The target was leucine-rich repeat LGI family member 2-like, from Amniota, possibly a single domain of the protein.

Target sequence: MPGIPVQLLFADEKKCPKSSFQKQVGDRRSHELLNSNSFTIIRDDAFAGLFHLEYLFIEGNKIETISRNAFRGLRDLTHLSLANNHIKALPRDVFSDLDSLIELDLRGNKFECDCKAKWLYLWLKMTNSTVSDVLCVGPPEYQEKKLNDVPSFDYECTTTGIQNHYH

The starting design was an 82-residue minibinder: EEIDANFVIILVGKDGEIYVIYDDGIVVRYNPGDNPEIQELLEKLKKLFKELRETDDEEEREEIREEIREVKRELIEAIAEQ

A model of the two together, with the target as the first chain:
């Protein structure tokens, strides 16, 4: 019954031509051809209609961007892996609908541990989910440090008013 | 840019329906029904995640993660053989 809106998984429309789509066959197994080389964006509602998903493994891809509502509605999801992608940051509240989440794997990404990561730092302290260690690739002073080991003071976005006053 | 059939997205629903999406664009949708091999692999996966949650030692956790990775590969192979 649920279909995967596969065009929502791709960032590069040039690599997902509609003419490559194959129809499903049989009730046990089907396949669809998307003619895509890589996944770089997970867009809003990428998994719409799959509200009974328990496990979602998106590993070893080239994901750079995840839209804020990419996981909207996945209230039964217990295990999410985004390991070994190219994620530098996650949008605020991206996990807000994941009420059943038990395990989250964010290892092997490109996280920048600066003030824009404050919400993730706070979320990781409050979640009951088991979350793999998140290693920073930047800024340079925190390279290879765990996101949770960066001093909480450095996640304060104290640029409120400062940028406006200088320029 | 790398074109490789090793890029895999695996989705498992509560009813046991499985989707495997490959980086070449192939989407395999599989409904195991009462297939005992697939059901056994899904139960093994669930057991390994429970063991992972109950294990504190990082070295032991990494060993369990390797077993999980192996079960994921076996699941994909079993589905492909259907």
């Amino acid at each position: 019954m649920p279909g995967i809106p596969v065009q929502l998984l791709f960032a590069d429309e040039k690599k997902c031509p509609k003419s490559s789509f194959q129809k499903q066959v049989g009730d046990r197994r089907s396949h669809e051809l998307l003619n895509s080389n890589s996944f770089t964006i997970i867009r809003d509602d990428a998994f719409a209609g799959l509200f009974h998903l328990e496990y979602l493994f998106i590993e070893g891809n080239k994901i750079e961007t995840i839209s804020r509502n990419a996981f909207r509605g996945l209230r039964d999801l217990t295990h999410l892996s985004l390991a070994n992608n190219h994620i530098k940051a996650l949008p605020r509240d991206v996990f807000s609908d994941l009420d059943s989440l038990i395990e989250l794997d964010l290892r092997g990404n490109k996280f920048e541990c600066d003030c824009k990561a404050k919400w993730l730092y706070l979320w990781l302290k409050m979640t009951n989910s088991t979350v793999s260690d998140v290693l920073c690739v930047g800024p340079p002073e925190y390279q290879e440090k765990k996101l949770n080991d960066v001093p909480s003071f450095d996640y304060e976005c104290t640029t409120t008013g400062i940028q406006n006053h200088y320029h | 840019e790398e074109i490789d059939a090793n890029f895999v997205i695996i989705l498992v629903g509560k009813d046991g329906e499985i989707y495997v999406i490959y980086d070449d664009g192939i989407v395999v949708r599989y409904n195991p029904g009462d297939n005992p091999e697939i059901q056994e692999l899904l139960e093994k996966l669930k057991k390994l995640f429970k063991e992972l949650r109950e294990t504190d030692d990082e070295e032991e956790r990494e060993e369990i993660r390797e077993e999980i990775r192996e079960v994921k590969r076996e699941l994909i192979e079993a589905i492909a053989e259907q």

The site centered on the target strand carrying Tyr55 and Phe57, with hydrophobic residues such as Phe39 and Phe47 on one side and Glu103, Asp105 and Arg107 on the other. All structures and changes in binding described here were computed, not measured.

## Step 1: G25K/V27H

The complex bearing G25K/V27H was predicted to be looser than with the incumbent, here the starting design. In the binder's third strand, Gly25 had grazed target Leu34 and Asn35, and Val27 had grazed Ile4 and Val6. Neither larger, more polar replacement held a contact, and binder Tyr19 left target Leu50.

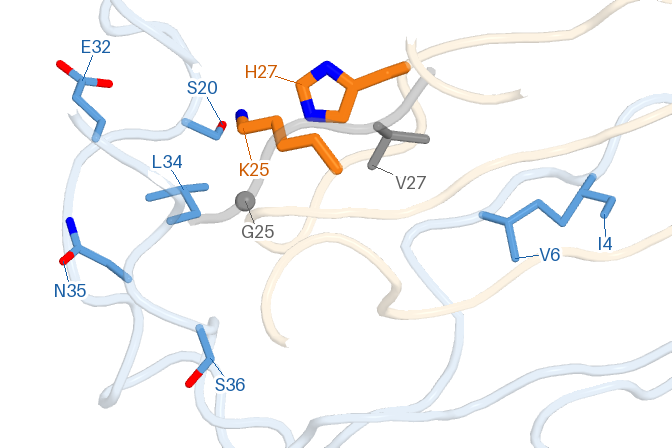
G25K/V27H near target Ile4, Val6, Leu34 and Asn35, with old side chains gray, new ones orange and target residues blue. Each close-up shows one of several predicted models, with close polar atoms joined by dashes; only those that persist from model to model count as bonds in the text.

## Step 2: G25L/I79T

With G25L/I79T, the binder was expected to bind less avidly. No reliable pose emerged. Ile79, in the binder's second helix, had made no lasting target contact, so crowding or backbone strain at position 25 was a plausible, unproven cause.

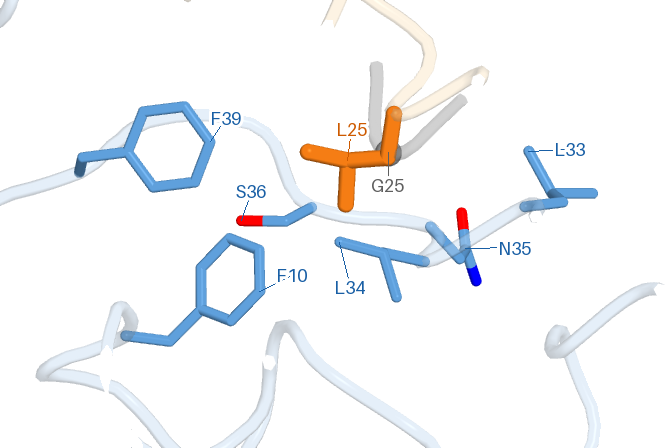
G25L overlaid on the earlier pose, near target Leu33, Leu34 and Asn35.

## Step 3: E2V/P32D

E2V/P32D made the binder bind worse in the model. Neither loop residue had engaged the target steadily, and the variant could not be placed with confidence, so contacts did not explain the loss.

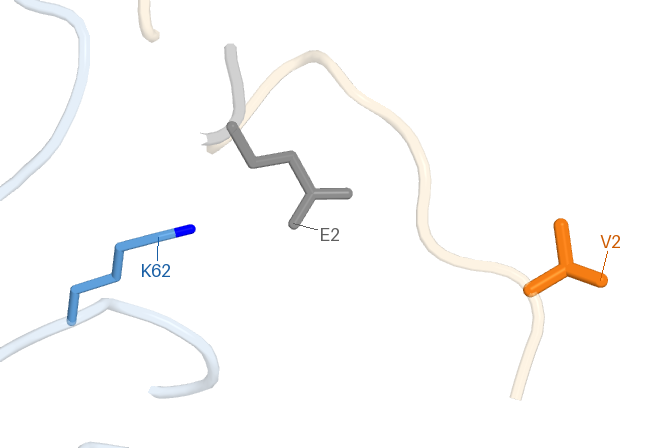
E2V overlaid on the earlier pose, with target Lys62.

## Step 4: K14Y/G25I

The binder with K14Y/G25I was predicted to bind far less avidly than the incumbent. Its placement was uncertain. Binder loop residue Lys14 had formed a backbone hydrogen bond with target His52, lain against Glu54 and made a salt bridge with Asp76. Tyrosine could not supply that charge, though replacing Gly25 may also have hurt.

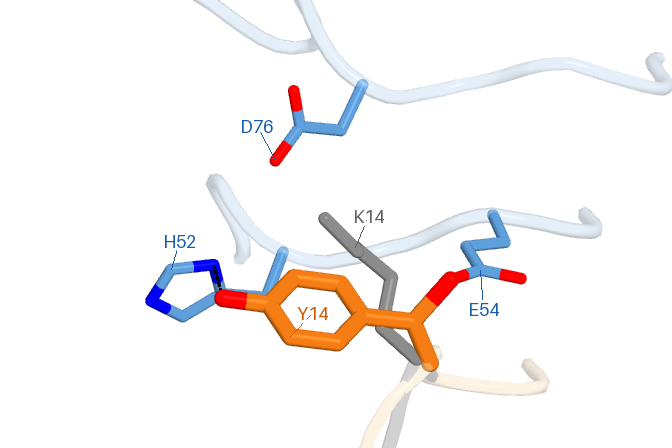
K14Y with target His52, Glu54 and Asp76.

## Step 5: G25A/Y30E/N31V

The modelled binder bearing G25A/Y30E/N31V stuck to the target worse than the incumbent. It found no dependable pose, although binder Tyr30 and Asn31 had held no steady contacts. Even alanine at position 25 had now accompanied a loss. Glycine's backbone freedom may have mattered, but this position was never changed alone.

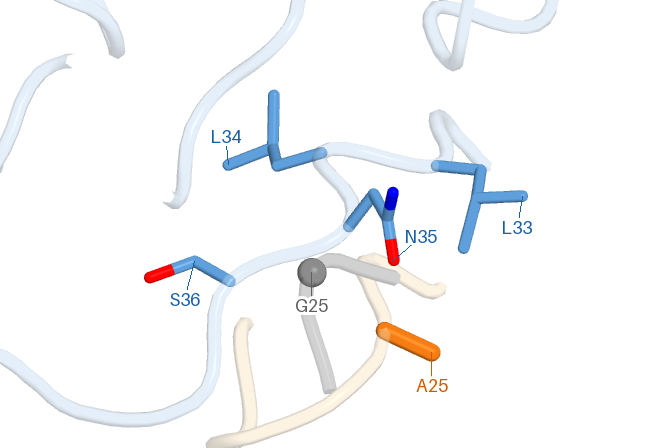
G25A overlaid on the earlier pose, near target Leu34, Asn35 and Ser36.

## Step 6: N6D/D23P

The complex bearing N6D/D23P was predicted to be tighter, and this variant became the incumbent. Both binder loop residues made only light contacts: Asp6 with target Glu59 and Gly60, and Pro23 with Asn37, Ser38 and Phe39. As the binder resettled, its Phe7 backbone hydrogen-bonded to target Asn61, while its Leu52 and Arg61 reached target Glu103, the arginine through a salt bridge. Proline may have stiffened its loop, but neither edit could be credited alone.

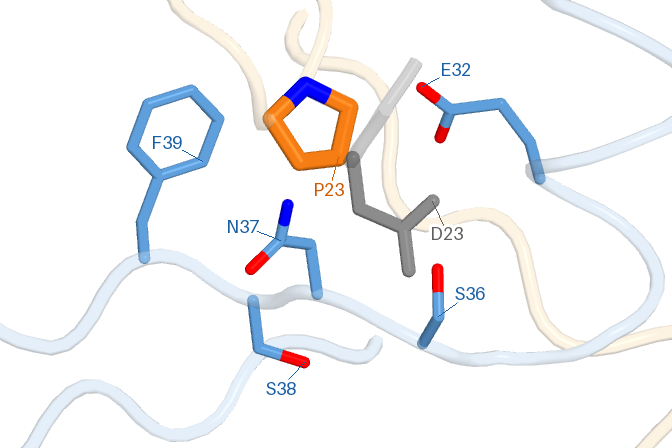
D23P beside target Asn37, Ser38 and Phe39.

## Step 7: L11A

With L11A, the binder was expected to bind more avidly, and the edit was kept. Leu11, in the binder's first strand, had rested against target Phe47, Leu53 and Leu56; alanine retained only Leu53. However, binder Tyr19 gained target Leu53, Pro23 settled against Phe39, and Arg65 formed a salt bridge with Asp105. The smaller side chain probably let the whole binder seat better.

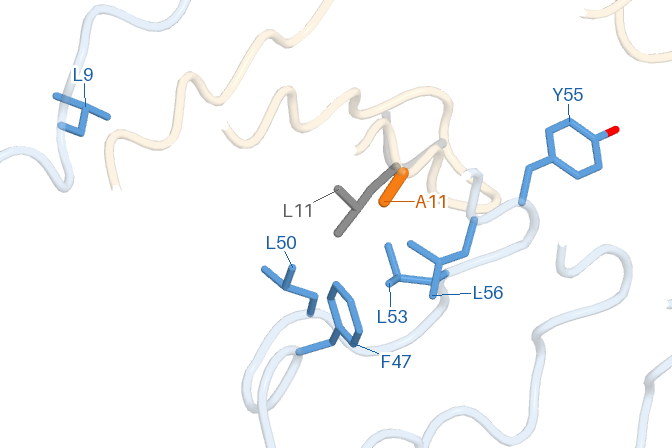
L11A among target Phe47, Leu53 and Leu56.

## Step 8: R29N/L52K/R69Q

R29N/L52K/R69Q left predicted binding about the same, and the incumbent stayed. In the binder's third strand, Asn29 lost arginine's contacts with target Val6 and Phe10. In its helices, Lys52 took over the salt bridge to target Glu103 from Arg61, and Gln69 traded a salt bridge with Asp105 for a hydrogen bond to Glu59. Gains and losses apparently cancelled.

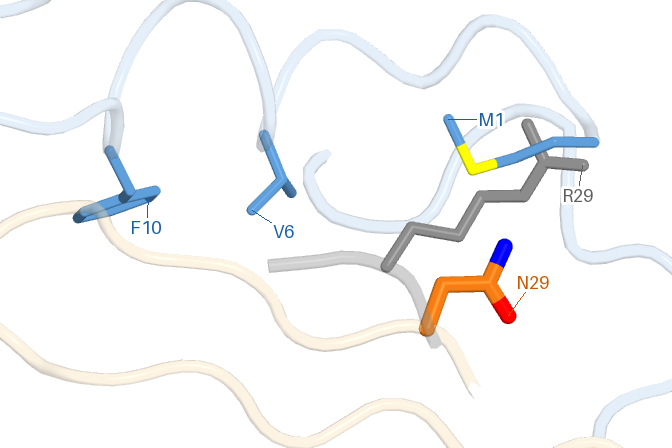
R29N near target Val6 and Phe10.

## Step 9: R61K

The binder with R61K was predicted to bind less avidly than the incumbent. Arg61, in its second helix, had paired with target Glu103, whereas lysine only brushed Thr130. Binder Arg65 also lost its salt bridge to target Asp105. Charge alone was not enough, suggesting that arginine's reach and broad guanidinium group mattered.

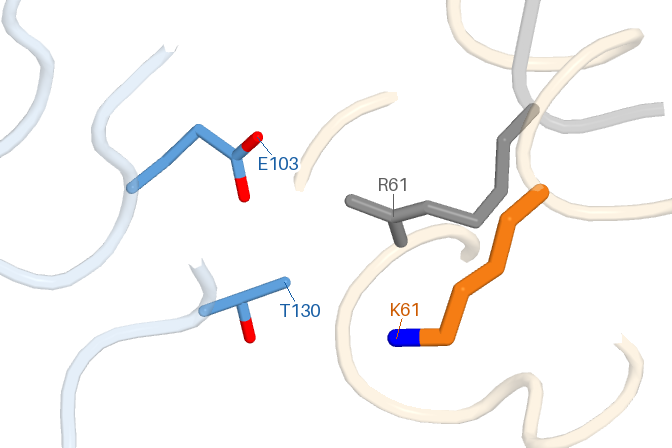
R61K with target Glu103 and Thr130.

## Step 10: Y19K

The modelled binder bearing Y19K stuck to the target worse than the incumbent. Tyr19, in its second strand, had covered target Leu50 and Leu53. Lysine kept only Leu50, and the bridge from binder Arg65 to target Asp105 broke. An aromatic ring probably suited this greasy patch better than a flexible, charged chain.

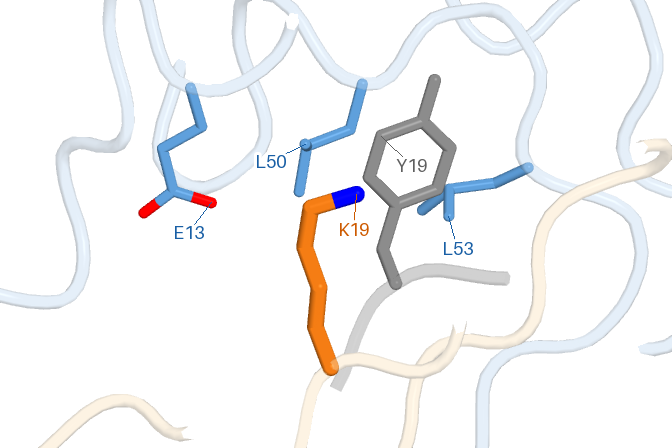
Y19K against target Leu50 and Leu53.

## Step 11: V12M/V27M/Y30W

The complex bearing V12M/V27M/Y30W was predicted to be far looser than with the incumbent. Binder Met12 kept valine's backbone hydrogen bonds to target Glu54 and Tyr55 and added contact with Phe57. But Met27 only skimmed target Phe10, where valine had nestled, and Trp30 found no partner. Binder Leu45 left target Tyr55, and salt bridges to Asp105 and Arg107 vanished. The combined bulk may have displaced the helices.

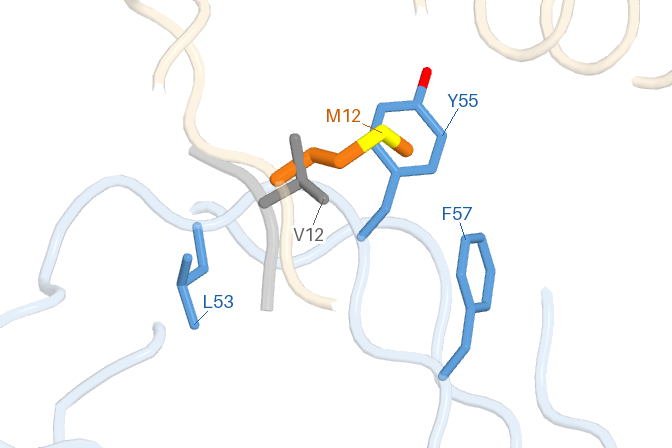
V12M near target Tyr55 and Phe57.

## Step 12: G13S/R53H/R65Y

With G13S/R53H/R65Y, the binder was expected to bind more avidly, making this the new incumbent. Binder Ser13, like glycine, lightly touched target His52 through Glu54, and His53, like arginine, leaned on Ile102. Binder Arg65 had paired with target Asp105 but sat close to the positive Arg107; tyrosine lay against both. Relief of that repulsion may have outweighed the lost salt bridge, though the edit was not isolated.

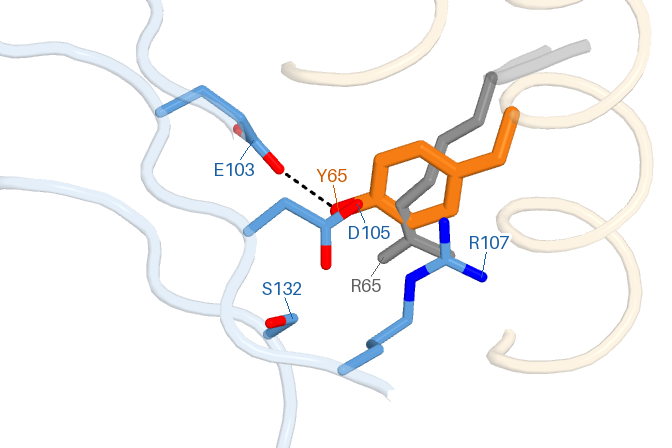
R65Y beside target Asp105 and Arg107.

## Step 13: I21T

I21T made the binder bind worse in the model. Ile21, in its second strand, had fitted against target Leu8 and Phe47, while threonine met Phe39 instead. Binder Pro23 lost target Phe39, and Ile68 lost Phe57. The smaller, polar side chain was probably a poor match for these hydrophobic surroundings.

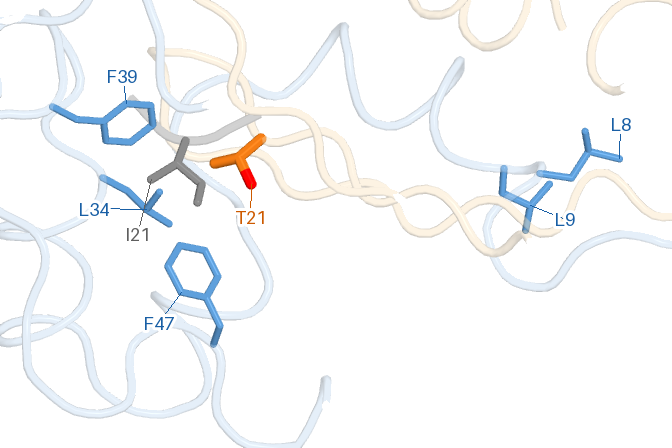
I21T among target Leu8, Phe39 and Phe47.

## Step 14: K72R

The binder with K72R was predicted to bind about as avidly as the incumbent, which was retained. In the binder's second helix, arginine preserved lysine's contact with target Phe57 but dropped the salt bridge to Glu59, while binder Pro23 gained target Ser38. That bridge seemed dispensable.

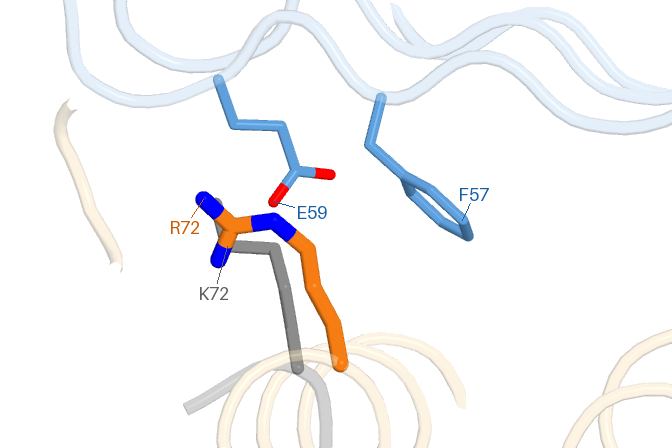
K72R with target Phe57 and Glu59.

## Step 15: Y22T/Y30M/K72R

The modelled binder bearing Y22T/Y30M/K72R stuck to the target far worse than the incumbent. Tyr22, in its second strand, had lain against target Arg28, an attractive partner for an aromatic ring; threonine merely grazed Phe39. Binder position 30 still had no steady contact, and Arg72 again lacked the bridge to target Glu59. Since K72R alone had been neutral, suspicion fell on the lost tyrosines.

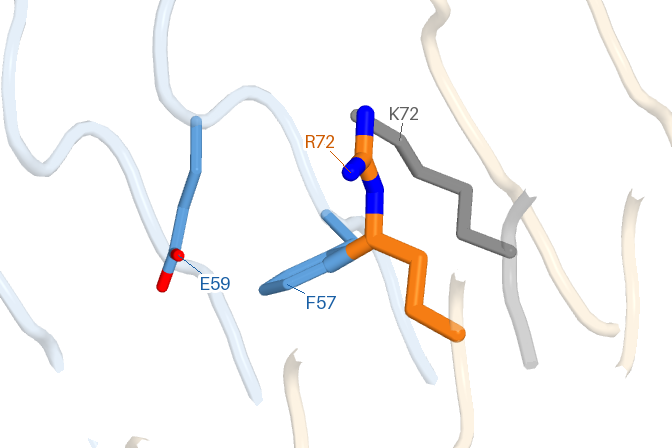
K72R near target Phe57 and Glu59.

## Step 16: Y22T/I26V/K72R

The complex bearing Y22T/I26V/K72R was predicted to be looser than with the incumbent. Binder Tyr22 and third-strand Ile26 had both contacted target Arg28, and neither smaller replacement did. Arg72 behaved as before, and binder Phe7 lost its hydrogen bond to target Asn61. Both Y22T variants had lost ground, suggesting that contact with Arg28 was valuable.

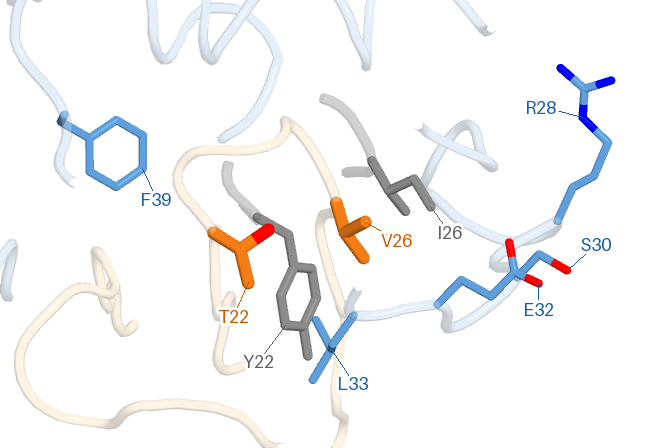
Y22T/I26V near target Arg28 and Phe39.

## The final design

The overall best came from step 12 and carried N6D/L11A/G13S/D23P/R53H/R65Y. It was predicted to bind far better than the start, with a confidently modelled interface.

Final sequence: EEIDADFVIIAVSKDGEIYVIYPDGIVVRYNPGDNPEIQELLEKLKKLFKELHETDDEEEREEIYEEIREVKRELIEAIAEQ

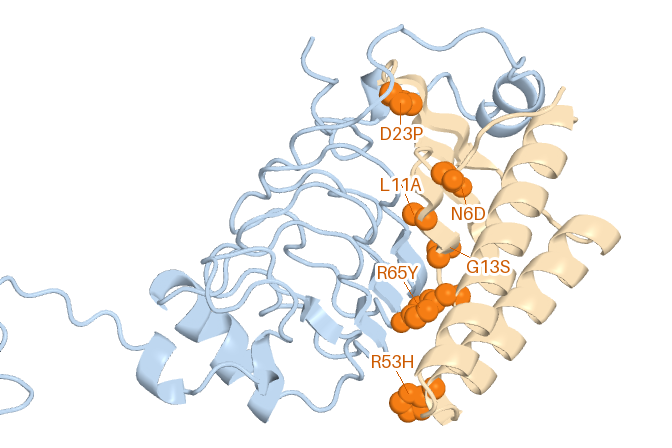
The final complex, with the target pale blue, the binder pale orange and side chains differing from the start as orange spheres.

## What the target wanted

The predictions favored a binder strand whose Ile10 and Val12 hydrogen-bonded to the target backbone at Glu54, Tyr55 and Phe57, with binder Leu45, Phe49, Ile68 and Lys72 covering the two aromatic rings. Single edits supported a small side chain at binder position 11, an aromatic at 19 and a hydrophobic one at 21 for the target's nonpolar patch, and arginine at 61 for target Glu103. Position 72 accepted lysine or arginine.

Combined edits pointed more tentatively to binder Lys14 near target Asp76, Tyr22 and Ile26 against Arg28, Pro23 beside Phe39, and uncharged Tyr65 across Asp105 and Arg107. The predictions disfavored polar replacements at binder positions 19 and 21, enlarging several strand residues at once, and every variant that replaced Gly25.